Client: My target is a PemK/MazF family toxin from a type II toxin-antitoxin system in Chloroflexota.

Its sequence is: MVTRNPRLTRGDVWWAELDPPVGRRPVILVSRQSGYRQRDLMLVVPTTRTFRRGAGQIVLGAEEGLRETCFANSETIATLAQSRLLNRAGALSAEKIAALDEALRYALDLD

My starting minibinder, 84 residues long, is: SKLADHFQAIETVIFKGIKEGEAKEIEKAVRKLLKGSDKKDVDAVIKAAIKILKLVDKKDGEVKASELKDLIKELKKAIRKALQ

Predicted structure:
Amino acid sequence: MVTRNPRLTRGDVWWAELDPPVGRRPVILVSRQSGYRQRDLMLVVPTTRTFRRGAGQIVLGAEEGLRETCFANSETIATLAQSRLLNRAGALSAEKIAALDEALRYALDLD
Amino acid sequence: SKLADHFQAIETVIFKGIKEGEAKEIEKAVRKLLKGSDKKDVDAVIKAAIKILKLVDKKDGEVKASELKDLIKELKKAIRKALQ
């Protein structure tokens, strides 16, 4: 049974249970907004505790509801079932969403 | 809020510059976004950002968040002060 949550908003930051070896990580919701009510499988950008030079590195921290600093890399976009979401930490600002969108567009070779 | 948006715009441009290894671009962008702020406060933001850039350079572009923790805290404090 797929889980749908009408309170899921693109740009939100959620704790999620990703497959081993990754485990529990904050993820950024990046699917088109209409998809959350229509499909269980969503697109996310997982975070990491390692800063790496490269496209799309977005810093997350207290402003996103996180106790520890972490980084999102647009090139690590993944799919995730909604049932894997644990709890909402917060949301990206409009500025960080725009930066992430630019980085995703570049990573996927879109204009 | 507009202050929170401004804070995050500054943070975003700084980390873009750190990602690209561009110290002069960080300085230019910070001075542009903090026009009207006290010069000493703007300089402190730039100095804190360059410390992070130098650590990232020293570590060949890959650094754990635990190693950046105090420097990121210093940077955020400097940005908040510049926006007062």

Where does it sit?

Consultant: On an exposed strand and loop around target Arg49 to Arg53, beside a hydrophobic patch of Phe51, Val59 and Phe71. Charged target residues, including Glu63, Glu95 and Lys96, border the site. All structures and binding verdicts here come from interface predictions, not measurements.

Client: With that design as the baseline, what do F15V, V56I and K76A do?

Consultant: They bring a large predicted loss. In the baseline, binder Phe15 rests on target Val59, Val56 on target Phe51, and Lys76 pairs with target Glu63. The mutant cannot be placed reliably, so it offers no new contacts to compare.

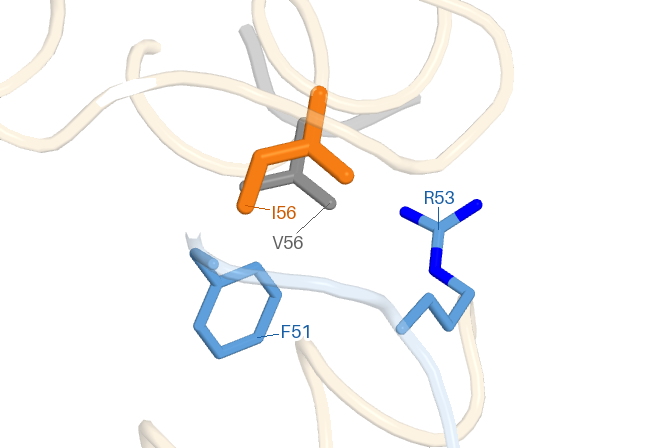
V56I beside target Phe51 and Arg53, with the old side chain gray, the new one orange and target residues blue. Each close-up shows one of several predicted models, with close polar atoms joined by dashes; a bond that most other predictions lack is treated as absent in the text.

Client: What about T12Y with F15Y?

Consultant: That mutant ranks lower. Binder Tyr12 reaches further than threonine, touching target Ala99 and hydrogen bonding to Glu102, while Tyr15 stays on target Val59. However, binder Glu11 loses target Val59 and Lys96, and Phe7 loses target Glu63. The added bulk may unsettle the first helix.

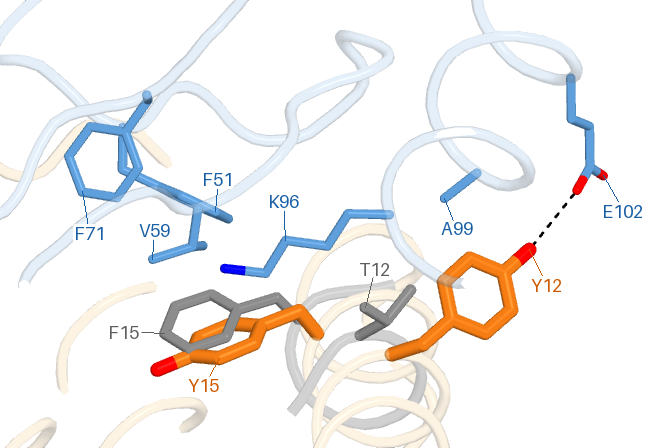
T12Y and F15Y with target Phe51, Val59, Phe71, Lys96, Ala99 and Glu102.

Client: And D5Y with E11F?

Consultant: The pair comes out behind in the prediction. Binder Tyr5 replaces a like-charge encounter with packing against target Glu95. Phe11 gives up the salt bridge to target Lys96 and covers the hydrophobic patch. But the binder shifts, and its Gln8 leaves target Ser93, so accommodating the rings may cost more than they offer.

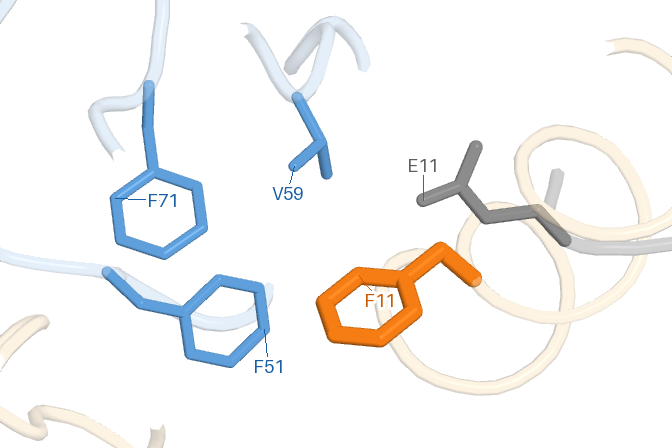
E11F with target Phe51, Val59 and Phe71, the old binder overlaid on the new pose.

Client: How do K19H, G21Y and I72N fare?

Consultant: They are predicted to be strongly deleterious. Binder Lys19 and Gly21 originally just graze the target's Arg53 loop, while Ile72 leans on target Thr69. No dependable pose emerges for the mutant. Losing a flexible loop glycine or a hydrophobic contact could each be responsible.

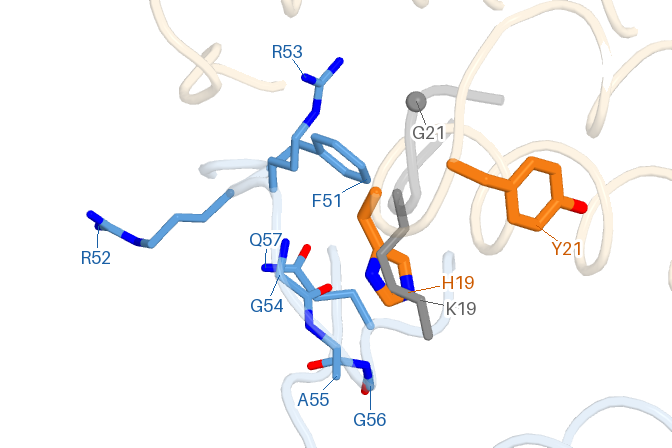
K19H and G21Y beside the target stretch from Phe51 to Gln57.

Client: What happens with Q8N and A49G?

Consultant: They give a predicted gain, and both enter the baseline. The shorter binder Asn8 still touches target Ser93 but loses glutamine's hydrogen bond there and its contact with target Glu63. Binder position 49 has no lasting target contact either way. Binder Val63 newly packs against target Phe51, though the contacts do not clearly explain the gain.

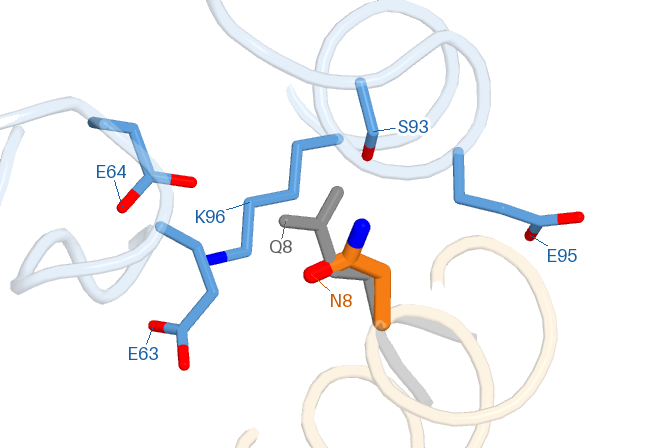
Q8N among target Glu63, Glu64, Ser93, Glu95 and Lys96.

Client: What of F7A, F15V and K76R?

Consultant: This mutant ranks far lower. Binder Ala7 loses the ring's contact with target Glu63, and Val15 meets target Gln57 instead of Phe51 and Val59. Arg76 keeps its positive charge but exchanges the salt bridge to target Glu63 for a place near positive target Lys96. Any of these could hurt.

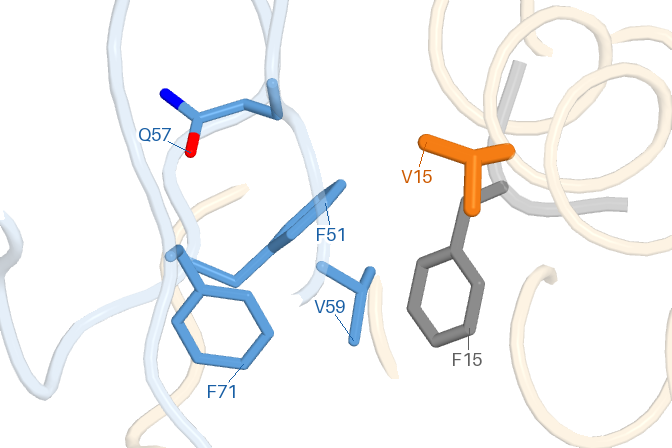
F15V with target Phe51, Gln57, Val59 and Phe71.

Client: And E11M with I18G?

Consultant: The predicted loss is large. Binder Met11 keeps target Val59 but cannot form a salt bridge to Lys96. Gly18 loses isoleucine's packing against target Phe51 and the backbone hydrogen bond to Arg53, and the pose moves. Glycine may also loosen the helix.

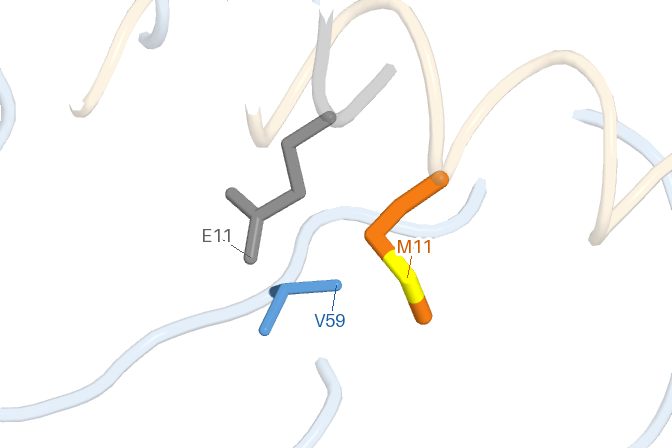
E11M beside target Val59, the old binder overlaid on the new pose.

Client: What does F15I do alone?

Consultant: It comes out far behind in the prediction. Binder Ile15 retains target Val59 but trades Phe51 for Gln57, and binder Val63 also leaves target Phe51. Hydrophobicity alone seems insufficient here: a flat ring probably spans the patch better than a short, branched side chain.

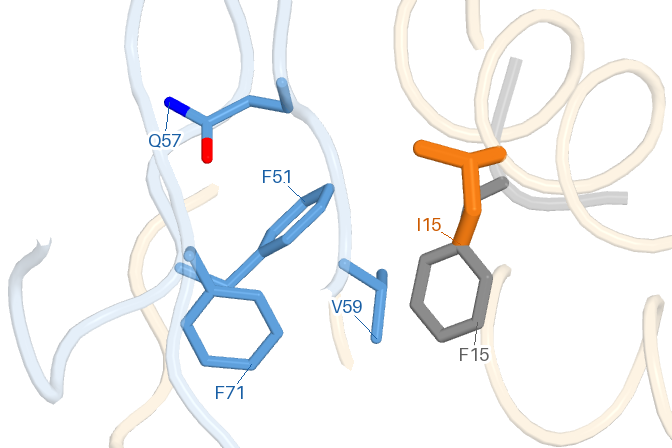
F15I with target Phe51, Gln57, Val59 and Phe71.

Client: And D57A?

Consultant: That mutation is predicted to be deleterious. Binder Asp57 forms a salt bridge with target Arg53, which alanine hardly reaches. The backbone hydrogen bond from binder Ile18 to that arginine disappears too, suggesting that the aspartate holds it in position for a second partner.

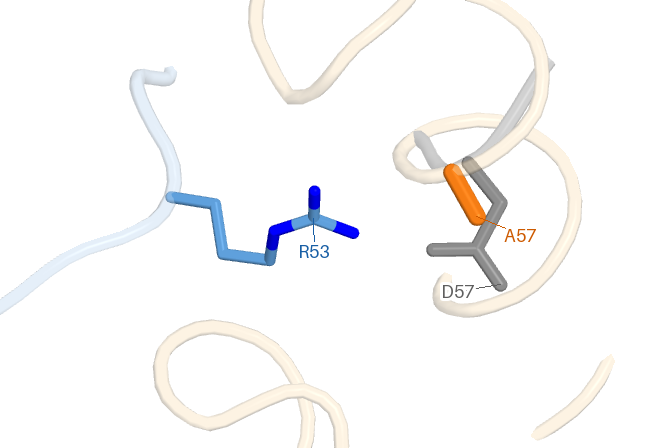
D57A beside target Arg53.

Client: How about T12V, I14V and E20D?

Consultant: The mutant ranks higher and becomes the baseline. Binder Thr12 only skims the target, whereas the similarly sized, nonpolar valine settles against target Glu95 and Lys96, plausibly along their carbon stems. Binder positions 14 and 20 stay off the interface. Elsewhere, binder Ala65 gains target Phe71 and Arg80 pairs with target Glu63. No single mutation can take the credit.

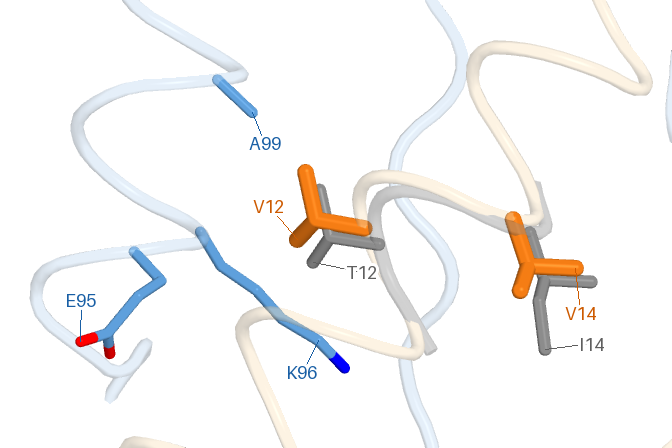
T12V and I14V with target Glu95, Lys96 and Ala99.

Client: What comes of A9F, V56T, K76W and R80F?

Consultant: A large predicted loss. Binder Phe9 gains packing against target Glu95, and Thr56 keeps target Phe51 while adding Arg53. But replacing binder Lys76 and Arg80 removes both salt bridges to target Glu63, and their aromatic substitutes make little contact. That may outweigh the additions.

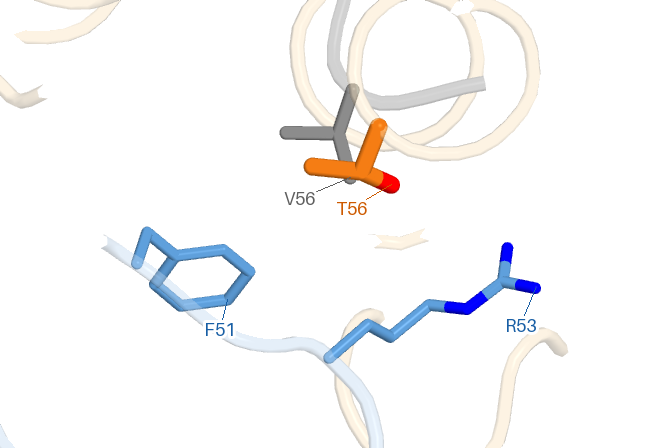
V56T beside target Phe51 and Arg53.

Client: And V56E with L68Q?

Consultant: They rank far lower. Binder Val56 normally lies against target Phe51, and Leu68 brushes target Phe51 and Phe71. The mutant has no trustworthy placement, but burying charged or polar groups beside those rings is probably costly.

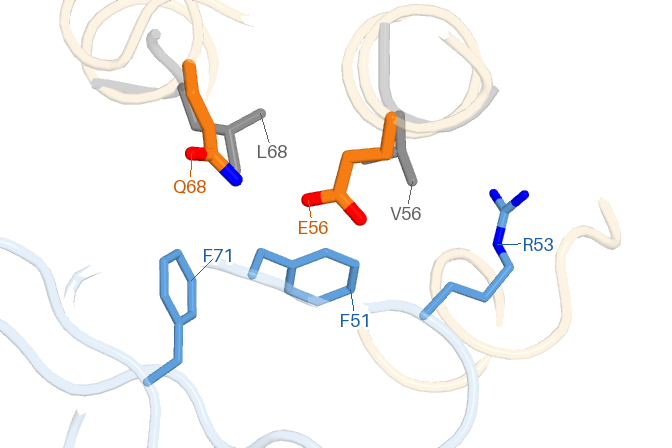
L68Q and V56E with target Phe51, Arg53 and Phe71, the mutant overlaid on the earlier pose.

Client: What about E11L alone?

Consultant: It is predicted to be beneficial and joins the baseline. Binder Glu11 pairs with target Lys96 but sits near negative target Glu63. Leucine gives up both the attraction and the repulsion, and packs against target Val59, apparently a worthwhile trade. Phenylalanine and methionine also remove the charge, but their mutants carry other mutations and shift the pose.

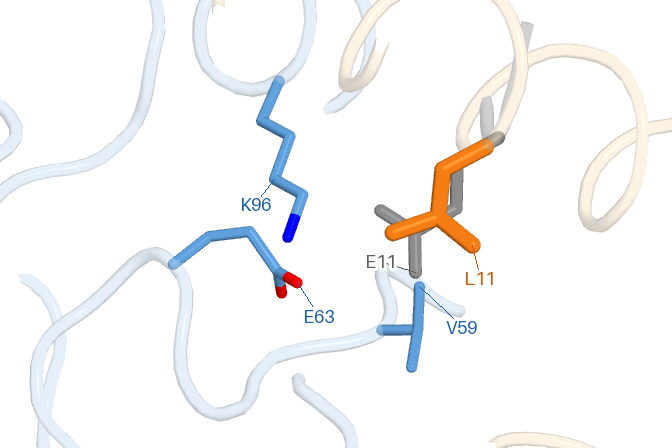
E11L with target Val59, Glu63 and Lys96.

Client: How do H6K, I18A, K19Q and E62T fare?

Consultant: They come out ahead in the prediction, and all four are kept. Where binder Lys19 simply touches target Gly54, Gln19 packs against target Phe51 and Gly56. It also hydrogen bonds to the target backbone at Gly54, Ala55 and Gln57, and to Gln57's side chain. Binder Ala18 preserves isoleucine's contacts, Thr62 loses target Thr50 and a salt bridge to Arg52, and position 6 remains unengaged. Binder Phe15 gains target Phe71, while Leu11 leaves target Val59. The glutamine network is a plausible cause, though not an isolated one.

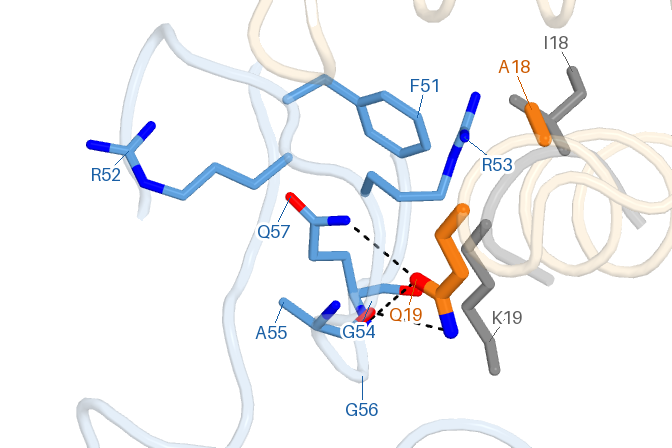
K19Q and I18A beside the target stretch from Phe51 to Gln57.

Client: And K6Y, V13I, A18G and T62E?

Consultant: That set is predicted to be strongly deleterious. Binder Glu62 restores the salt bridge to target Arg52, and binder positions 6 and 13 make no persistent contact. But Gly18 loses target Phe51 and the hydrogen bond to Arg53, while binder Gln19 loses its Phe51 packing and Gly54 backbone bond. Glycine may again destabilize this end of the helix.

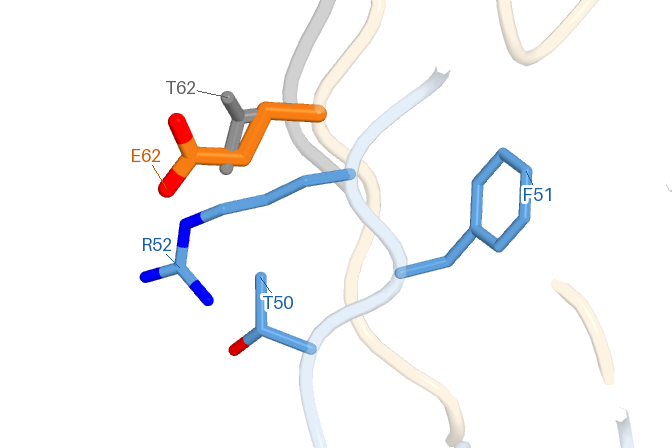
T62E with target Thr50, Phe51 and Arg52.

Client: What about A18D with I72H?

Consultant: The mutant falls far behind in the prediction. Binder Asp18 loses alanine's contacts with target Phe51 and Arg53, His72 only grazes target Thr69 where isoleucine packs, and the binder shifts. A charge probably suits the spot beside Phe51 poorly, though histidine may contribute.

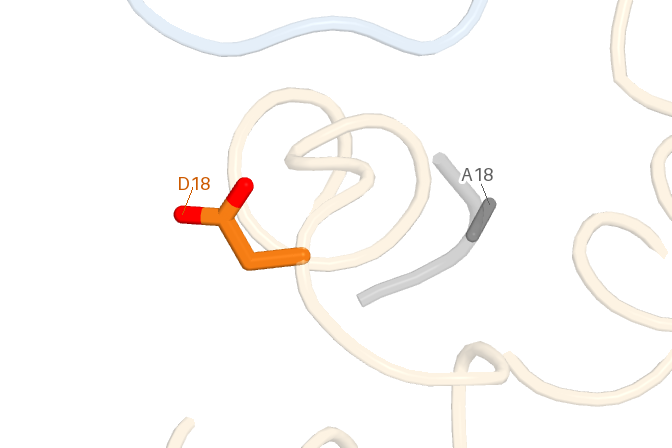
A18D with the old binder overlaid on the new pose and no target residue near enough to draw.

Client: Which design is best overall?

Consultant: The baseline carrying H6K, Q8N, E11L, T12V, I14V, I18A, K19Q, E20D, A49G and E62T. It ranks far higher than the start, with a confidently predicted interface.

Its sequence is: SKLADKFNAILVVVFKGAQDGEAKEIEKAVRKLLKGSDKKDVDAVIKAGIKILKLVDKKDGTVKASELKDLIKELKKAIRKALQ

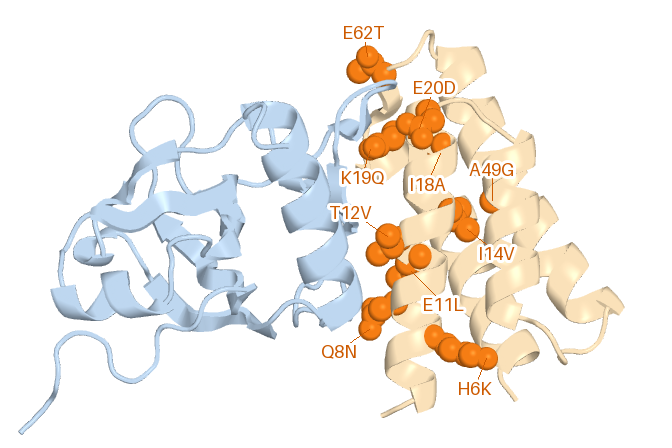
The final complex, with the target pale blue, the binder pale orange and side chains that differ from the start as orange spheres.

Client: So what does this target want from a binder?

Consultant: The predictions favor nonpolar cover for its hydrophobic patch: phenylalanine at binder position 15, valine at 56, and alanine or isoleucine at 18. They also favor leucine over glutamate at 11, and Asp57 opposite target Arg53. Binder Gly61, Val63 and Ala65 supply backbone hydrogen bonds along the target strand.

With support only from combined mutations, they favor a hydrogen-bonding glutamine at binder position 19, nonpolar Val12 and Ile72, and Lys76 facing target Glu63. They disfavor replacing binder Phe15 or Asp57 and, less directly, glycine or aspartate at 18 and polar side chains at 56, 68 or 72. Extra contacts from bulky rings do not bring a predicted gain in these mutants, where established contacts give way.